The target is an Ead/Ea22-like family protein from Enterobacteriaceae.

Target sequence: MKPTYEELEQQVLDQAVQLANAESKCRELAAESAALKQSKPSLKTMMSALDAFYADEDVPESAMLIAFNILRGDIETPTTEAVLAEVRAQGVDAAIAHLSKKFEGTGHIGVPVMALEWLSQEIRKGAAQ

Starting minibinder: SLREFLYSYIDEAREILRAAERNGGSEDDLDRAWKILDFSFLGLMALDAGDYEAAIYYYRRIQ

Co-folded model of the target and the binder:
């Protein structure tokens, strides 16, 4: 049976709750990471991160991620924020999988799925690569 | 907005670090700048992820 608009809205709300729970766990992990105390970067490293952050007057999301990775000393591996972003993106991916399976063959959820795929990608782009 | 407050803190950290480059910075100055950058970037990432409560938590850690 094809879901109604109202049923789809409820399923999106349920996935939002799952995302919120994942976000709360991410805040807890970030607090623990801060408490475990990363070594302070050198002055030179901090200035390099700021140069990357301010490289574009509009401060695009990619500049922020590059700066964050420089501060953590790791441009190509996940940082604490990258772990948080990945957990959030996995929650969105679960919503995509659920919607795709639930409405398989209907042809009416392509736009919502594409929007969620975009969101998942944007969340991951907020994480350093 | 909270995003604007976070950007303002990052600019403050930049000025602390610029002063340290010019004149030599105390360890306390560098610790302050680091604390600002660490939590400001986490706050911005939380805002971009739509997690306003996490962003407020990180913002409060700056202070």
């Amino acid at each position: 049976m094809k879901p109604t608009y109202e049923e789809l809205e409820q399923q999106v709300l349920d996935q939002a709750v799952q995302l919120a729970n994942a976000e709360s766990k991410c805040r807890e992990l970030a607090a623990e990471s801060a408490a475990l105390k990363q070594s302070k970067p050198s002055l030179k490293t901090m200035m390099s991160a700021l140069d990357a952050f301010y490289a574009d007057e509009d401060v695009p999301e990619s500049a922020m991620l590059i700066a964050f990775n420089i501060l953590r000393g790791d441009i190509e591996t996940p940082t604490t924020e990258a772990v948080l972003a990945e957990v959030r993106a996995q929650g969105v991916d679960a919503a995509i999988a659920h919607l795709s399976k639930k409405f398989e063959g209907t042809g009416h959820i392509g736009v919502p799925v594409m929007a969620l795929e975009w969101l998942s990608q944007e969340i991951r782009k907020g994480a350093a690569q | 907005s909270l995003r604007e407050f976070l950007y303002s803190y990052i600019d403050e950290a930049r000025e602390i670090l610029r002063a340290a480059e010019r004149n030599g910075g105390s360890e306390d100055d560098l610790d302050r700048a680091w604390k600002i950058l660490d939590f400001s970037f986490l706050g911005l990432m939380a805002l971009d992820a739509g997690d306003y409560e996490a962003a407020i938590y990180y913002y409060r850690r700056i202070q």

Every structure here is a computed model, and the effect of each mutation is inferred from those models rather than measured.

Is L17R/D51N/A54K predicted to gain affinity? The binder's Leu17, on helix 1, rests against the target's Leu43, Met46 and Met47, while its Asp51 and Ala54 make no lasting contact. No, predicted affinity falls sharply, and the variant cannot be reliably placed on the target. A charged arginine in that greasy patch is the likeliest cause, though the other mutations may contribute.

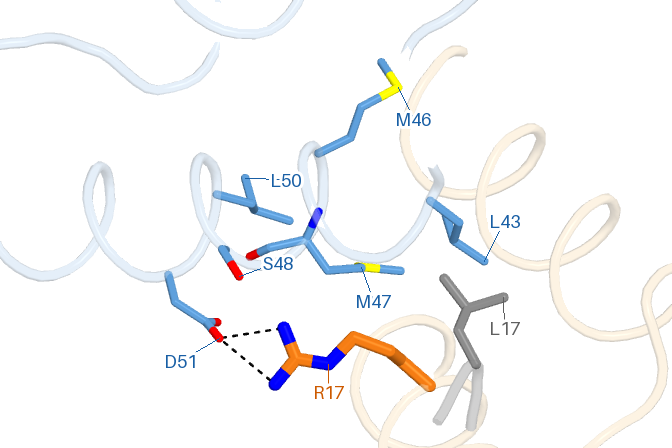
L17R beside the target's Leu43, Met46 and Met47, with the old side chain in gray, the new one in orange and target residues in blue. In every panel, a dashed line is a polar contact in that particular model; the discussion ignores those that don't recur across predictions.

Does R14M/E27L make a better binder in the model? Arg14, on helix 1, lies against the target's Leu50 and Tyr54, and Glu27, on helix 2, forms a salt bridge with its Lys40. No, a far worse one, with no trustworthy pose. Both mutations swap a charge for a hydrophobic group and leucine cannot keep the salt bridge, but either could be responsible.

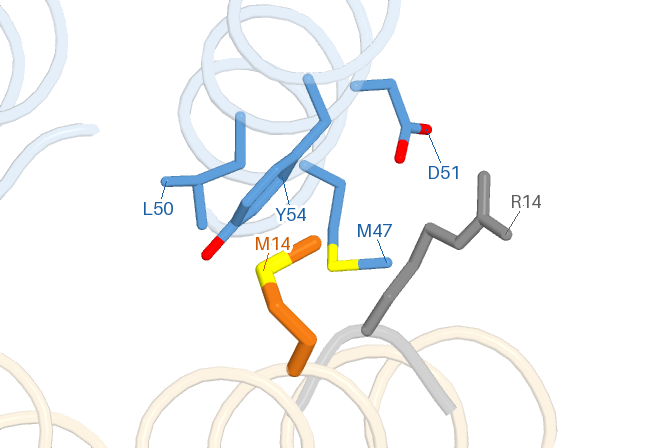
R14M with the target's Met47, Leu50, Asp51 and Tyr54.

Quick check on E21Q/L30K/F41H: gain, loss or wash? The binder's Glu21 touches the target's Leu43 and Met47, Leu30 touches its Lys40, and Phe41, on helix 2, nestles among its Phe53, Ala67, Phe68 and Leu71. A predicted loss, and the pose becomes uncertain. Histidine may be too polar for that hydrophobic pocket, and the new lysine may repel the target's Lys40.

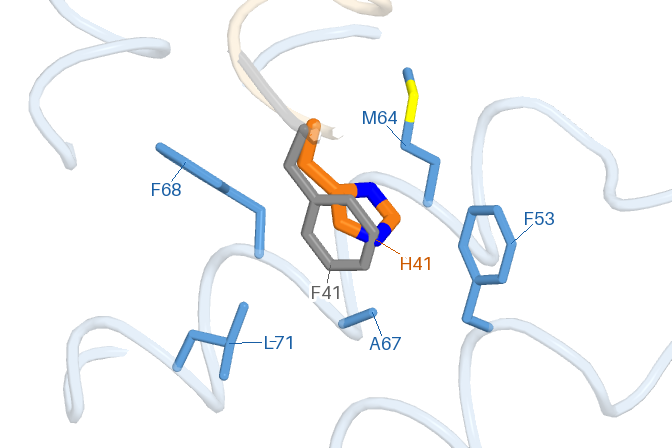
F41H, laid onto the earlier design's pose, among the target's Phe53, Ala67, Phe68 and Leu71.

Would W34S/D48A/Y57F raise binding? On helix 2, Trp34 spreads over the target's Gln38, Lys40, Pro41, Met46 and Leu71, and Asp48 sits near its like-charged Glu61. Tyr57, on helix 3, has no steady partner. In the prediction it does, and this variant becomes the baseline.

The pose shifts. Ser34 keeps only the target's Lys40, Ala48 touches its Glu61, and Phe57 reaches its Leu29. The binder's Phe39 also meets the target's Ser33 and Leu36, while Arg61 ends up near its Lys37. Removing a repulsion and a bulky ring may let the binder settle better, though no single mutation can take the credit.

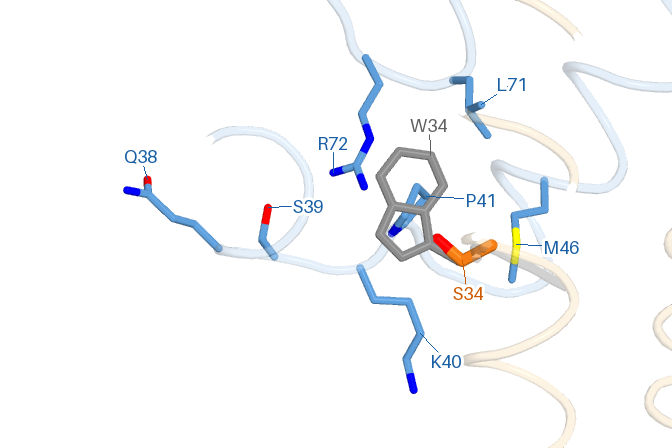
W34S with the target's Gln38, Lys40, Pro41, Met46 and Leu71.

In which direction does L17T/M45V push binding? Leu17 covers the target's Leu43, Met46 and Met47, and Met45, on helix 2, reaches its Met64, Leu65, Phe68, Thr80 and Val83. Steeply downward, the model predicts, and no dependable pose remains. Both replacements are shorter and less suited to a helix, so they may leave these hydrophobic patches underfilled.

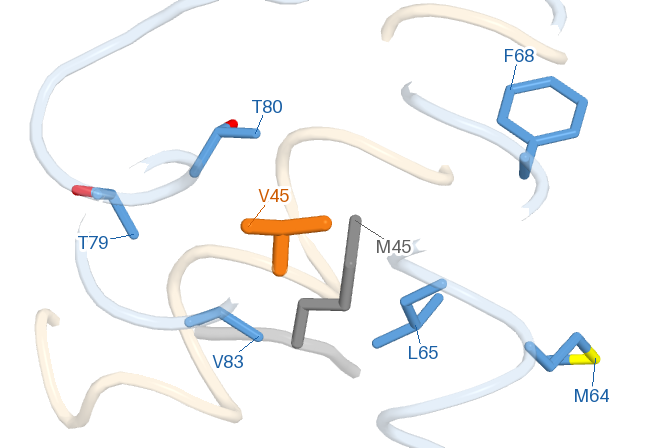
M45V with the target's Met64, Leu65, Phe68, Thr80 and Val83.

Should R14M/L37W/M45W be expected to gain affinity? Arg14 lies along the target's Leu50 and Tyr54, Leu37 on helix 2 contacts its Met46, Leu50 and Leu71, and Met45 occupies the patch around its Met64 and Phe68. No, predicted affinity drops a long way, leaving no credible pose. The tryptophans may overcrowd the interface, although R14M also appeared in an earlier large loss and remains a suspect.

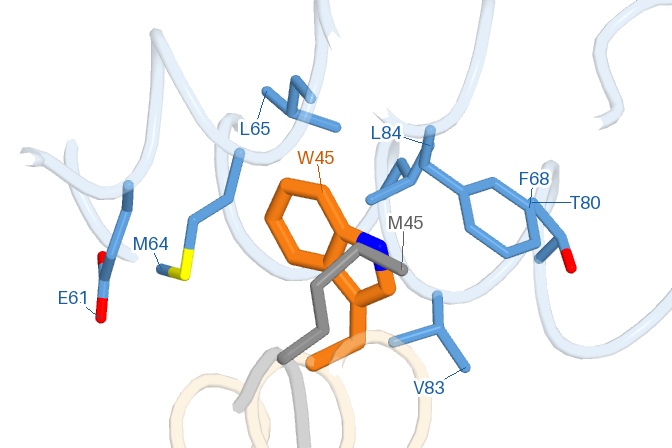
M45W with the target's Met64, Leu65, Phe68, Val83 and Leu84.

Does R61Q make this a better binder? Arg61, on helix 3, holds its positive charge close to the target's Lys37. Yes, by prediction it does, and the baseline takes on the mutation. Gln61 hydrogen-bonds to that lysine and touches the target's Ser33, while the binder's Phe39 also gains contact with Lys37. The benefit probably comes from replacing a repelling charge with a neutral hydrogen-bond acceptor.

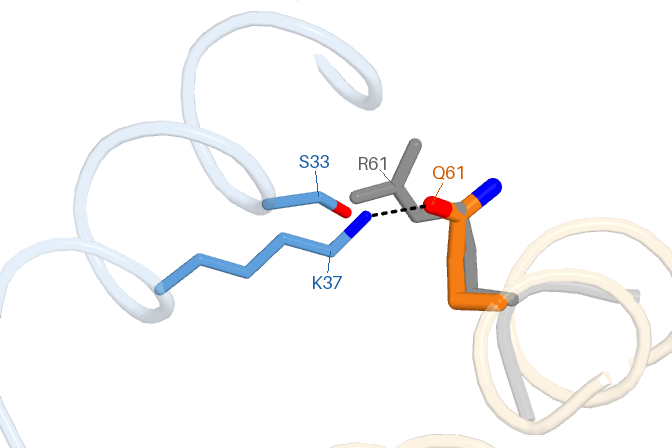
R61Q with the target's Ser33 and Lys37.

Is D38I/M45I a gain, a loss or a wash? Asp38, on helix 2, touches the target's Leu36 and forms a salt bridge with its Arg72, and Met45 sits in the patch running from its Met64 to Val83. A predicted gain, and both mutations join the baseline.

Ile38 gives up the salt bridge and lies against the target's Leu36 and Leu71. Ile45 keeps most of methionine's partners, trading the target's Thr80 for Leu84. The binder's Leu30 and Ser34 now meet the target's Met46, while Glu27 loses its salt bridge to Lys40. Better hydrophobic packing plausibly outweighs the lost charge pairs, though the two isoleucines cannot be judged separately.

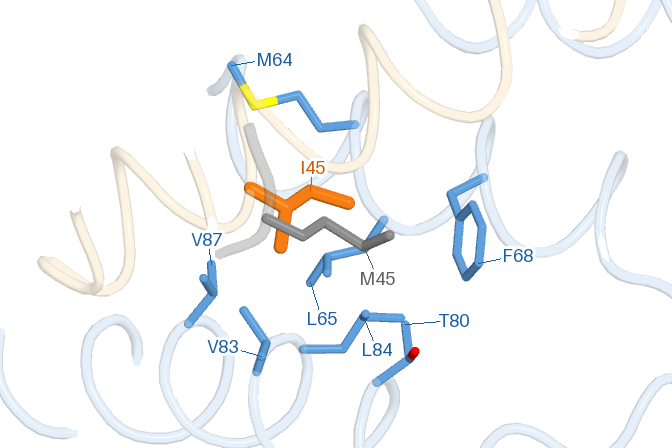
M45I with the target's Met64, Leu65, Phe68, Val83 and Leu84.

Would D11E raise binding? Asp11, on helix 1, hydrogen-bonds to the target's Tyr54. It doesn't; predicted binding is about flat, and the baseline stays. Glutamate makes the same bond, so either acid seems to serve.

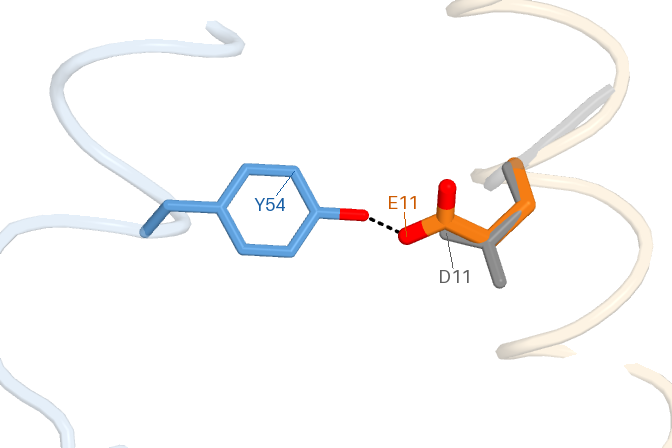
D11E beside the target's Tyr54.

Which way does S8D/D11E push binding? Ser8, on helix 1, has no regular contact with the target, and Asp11 bonds to the target's Tyr54. Nowhere much; the prediction stays put, as does the baseline. Glu11 again keeps the hydrogen bond, and Asp8 finds no partner, which probably explains why its charge matters so little.

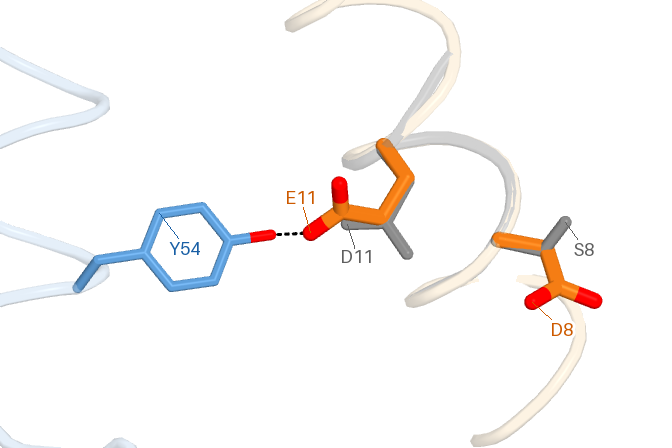
S8D and D11E with the target's Tyr54.

Is F39W/A46S a gain-of-affinity pair? On helix 2, Phe39 leans on the target's Ser33 and Lys37, and Ala46 just grazes its Val83. No, predicted affinity is much lower. Trp39 keeps only Ser33, and Ser46 has no stable contact. Helix 3 picks up other contacts, but Gln61 loses its hydrogen bond to the target's Lys37 and Ile45 loses its Val83. The larger ring may disturb the fit around Lys37, and serine may weaken the helix.

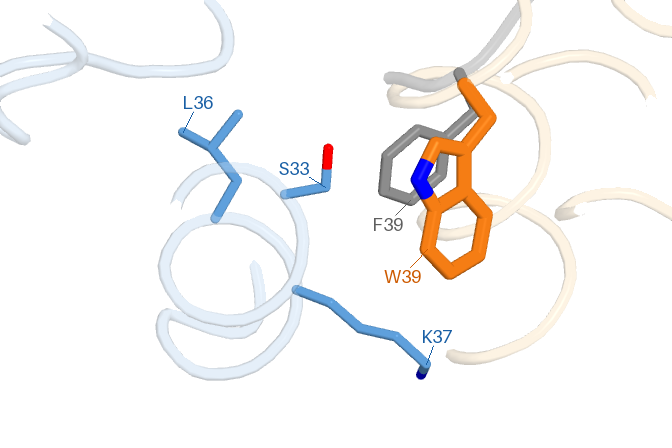
F39W with the target's Ser33, Leu36 and Lys37.

Does R18E make a better binder? Arg18, on helix 1, has no consistent contact with the target. No, the model predicts a worse one. Glu18 brushes the target's Met47, Ala48 regains contact with its Glu61, and Ile45 slips off its Val83. These small changes do not clearly explain the loss.

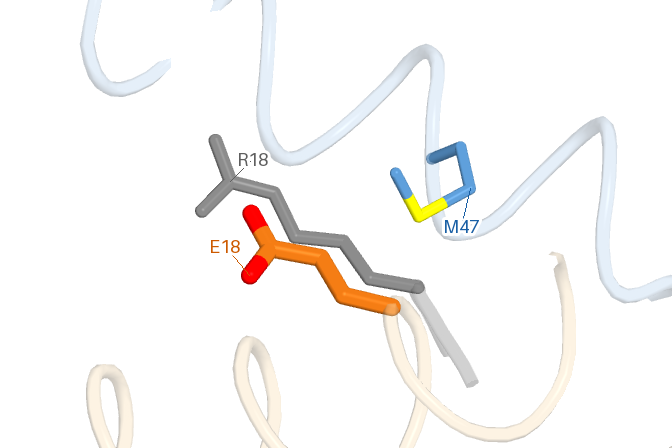
R18E near the target's Met47.

Quick check on Q63N: gain, loss or wash? Gln63 ends the binder's chain and has no steady target partner. A wash in the prediction, so the baseline is kept. Asparagine has no partner either, and a similar amide here probably changes little.

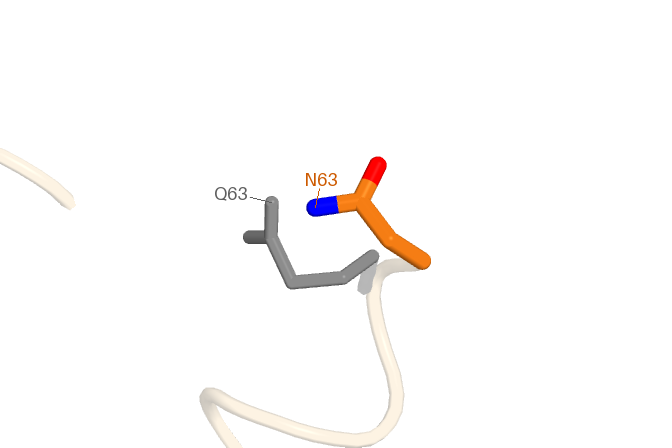
Q63N, with no target residue close enough to be drawn.

Would L30I/F41Q raise binding? On helix 2, Leu30 now touches the target's Met46, and Phe41 fills the pocket formed by its Phe53, Ala67, Phe68 and Leu71. It doesn't; predicted binding falls heavily, and the pose is no longer reliable. Losing the phenyl ring is the likelier cause, consistent with the earlier histidine variant, although both variants also changed Leu30.

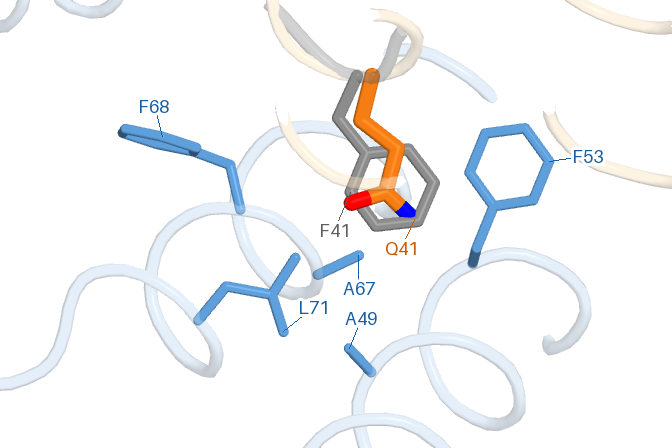
F41Q, laid onto the earlier design's pose, among the target's Phe53, Ala67, Phe68 and Leu71.

In which direction does I38W push binding? Ile38 sits against the target's Leu36 and Leu71. Downward, according to the model. Trp38 keeps both partners, hydrogen-bonds to the backbone of Leu36, and adds the target's Ser39, Pro41, Phe68, Arg72 and Ile75. Elsewhere, however, Leu30 loses the target's Met46, Phe57 loses its Ser33, and the binder's Ala49 loses a backbone hydrogen bond to its Gln90. The big ring seems to win local contacts at the expense of the overall fit.

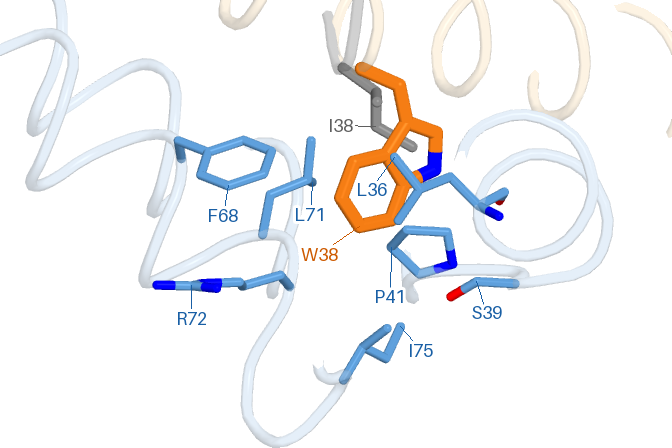
I38W with the target's Leu36, Pro41, Phe68, Leu71, Arg72 and Ile75.

Is A49L/Q61R predicted to gain affinity? The binder's Ala49, on helix 2, touches the target's Glu86 and bonds through its backbone to Gln90, while Gln61 hydrogen-bonds to the target's Lys37. No, predicted affinity is greatly reduced. Leu49 contacts the target's Val83, Glu86 and Val87, Arg61 only skims its Ala30, and both hydrogen bonds disappear. Arginine already fared worse than glutamine here, so it probably accounts for some of the drop, and leucine's bulk may add to it.

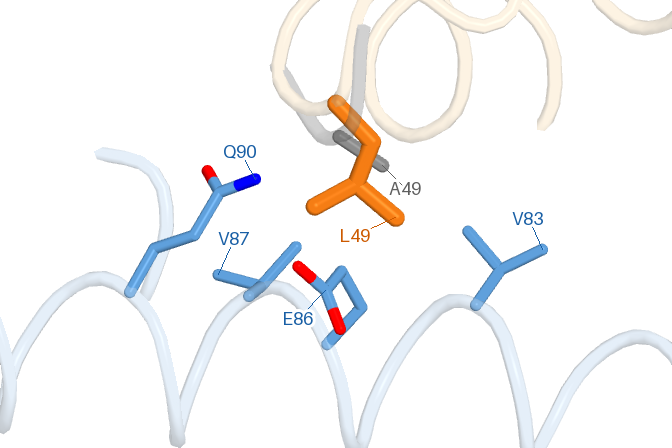
A49L with the target's Val83, Glu86, Val87 and Gln90.

The best design overall carries W34S/D38I/M45I/D48A/Y57F/R61Q. It is predicted to bind far better than the start, with a confidently modelled interface.

Final sequence: SLREFLYSYIDEAREILRAAERNGGSEDDLDRASKILIFSFLGLIALAAGDYEAAIFYYRQIQ

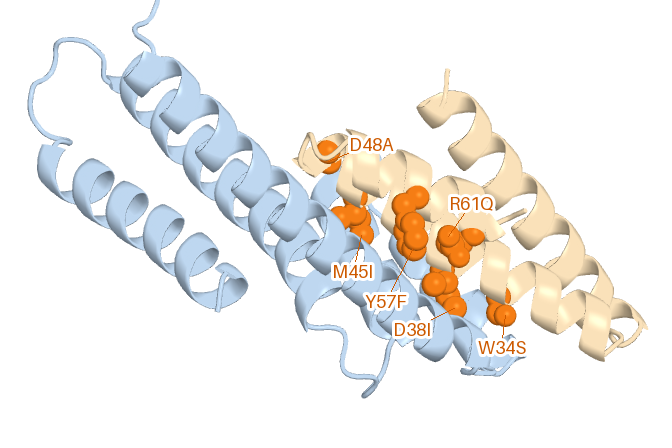
The final complex, with the target in pale blue, the binder in pale orange and the side chains that differ from the start as orange spheres.

The predictions favor a hydrophobic core of moderately sized side chains. On helix 2, that means Phe41 in the target's Phe53/Phe68/Leu71 pocket, Leu37 against its Met46 and Leu50, Ile38 against its Leu36 and Leu71, and Ile45 between its Met64 and Leu84. Helix 1 supplies Leu17 for the patch around the target's Met47 and Arg14 along its Leu50 and Tyr54. Phe39 and Phe57 extend the interface to the target's Leu29, Ser33 and Lys37. Most of these preferences come from combined mutations, so they are tentative individually.

Around the rim, the models favor neutral Gln61 facing the target's Lys37, either acid at binder position 11 for its Tyr54, and arginine over glutamate at position 18. The best design also keeps binder positions 34, 48 and 49 small, and has salt bridges from Asp31 and Asp51 to the target's Lys40 and Lys25. The predictions argue against like charges facing each other, polar residues at binder positions 17 and 41, and added tryptophans, which can touch more of the target and still lower predicted binding.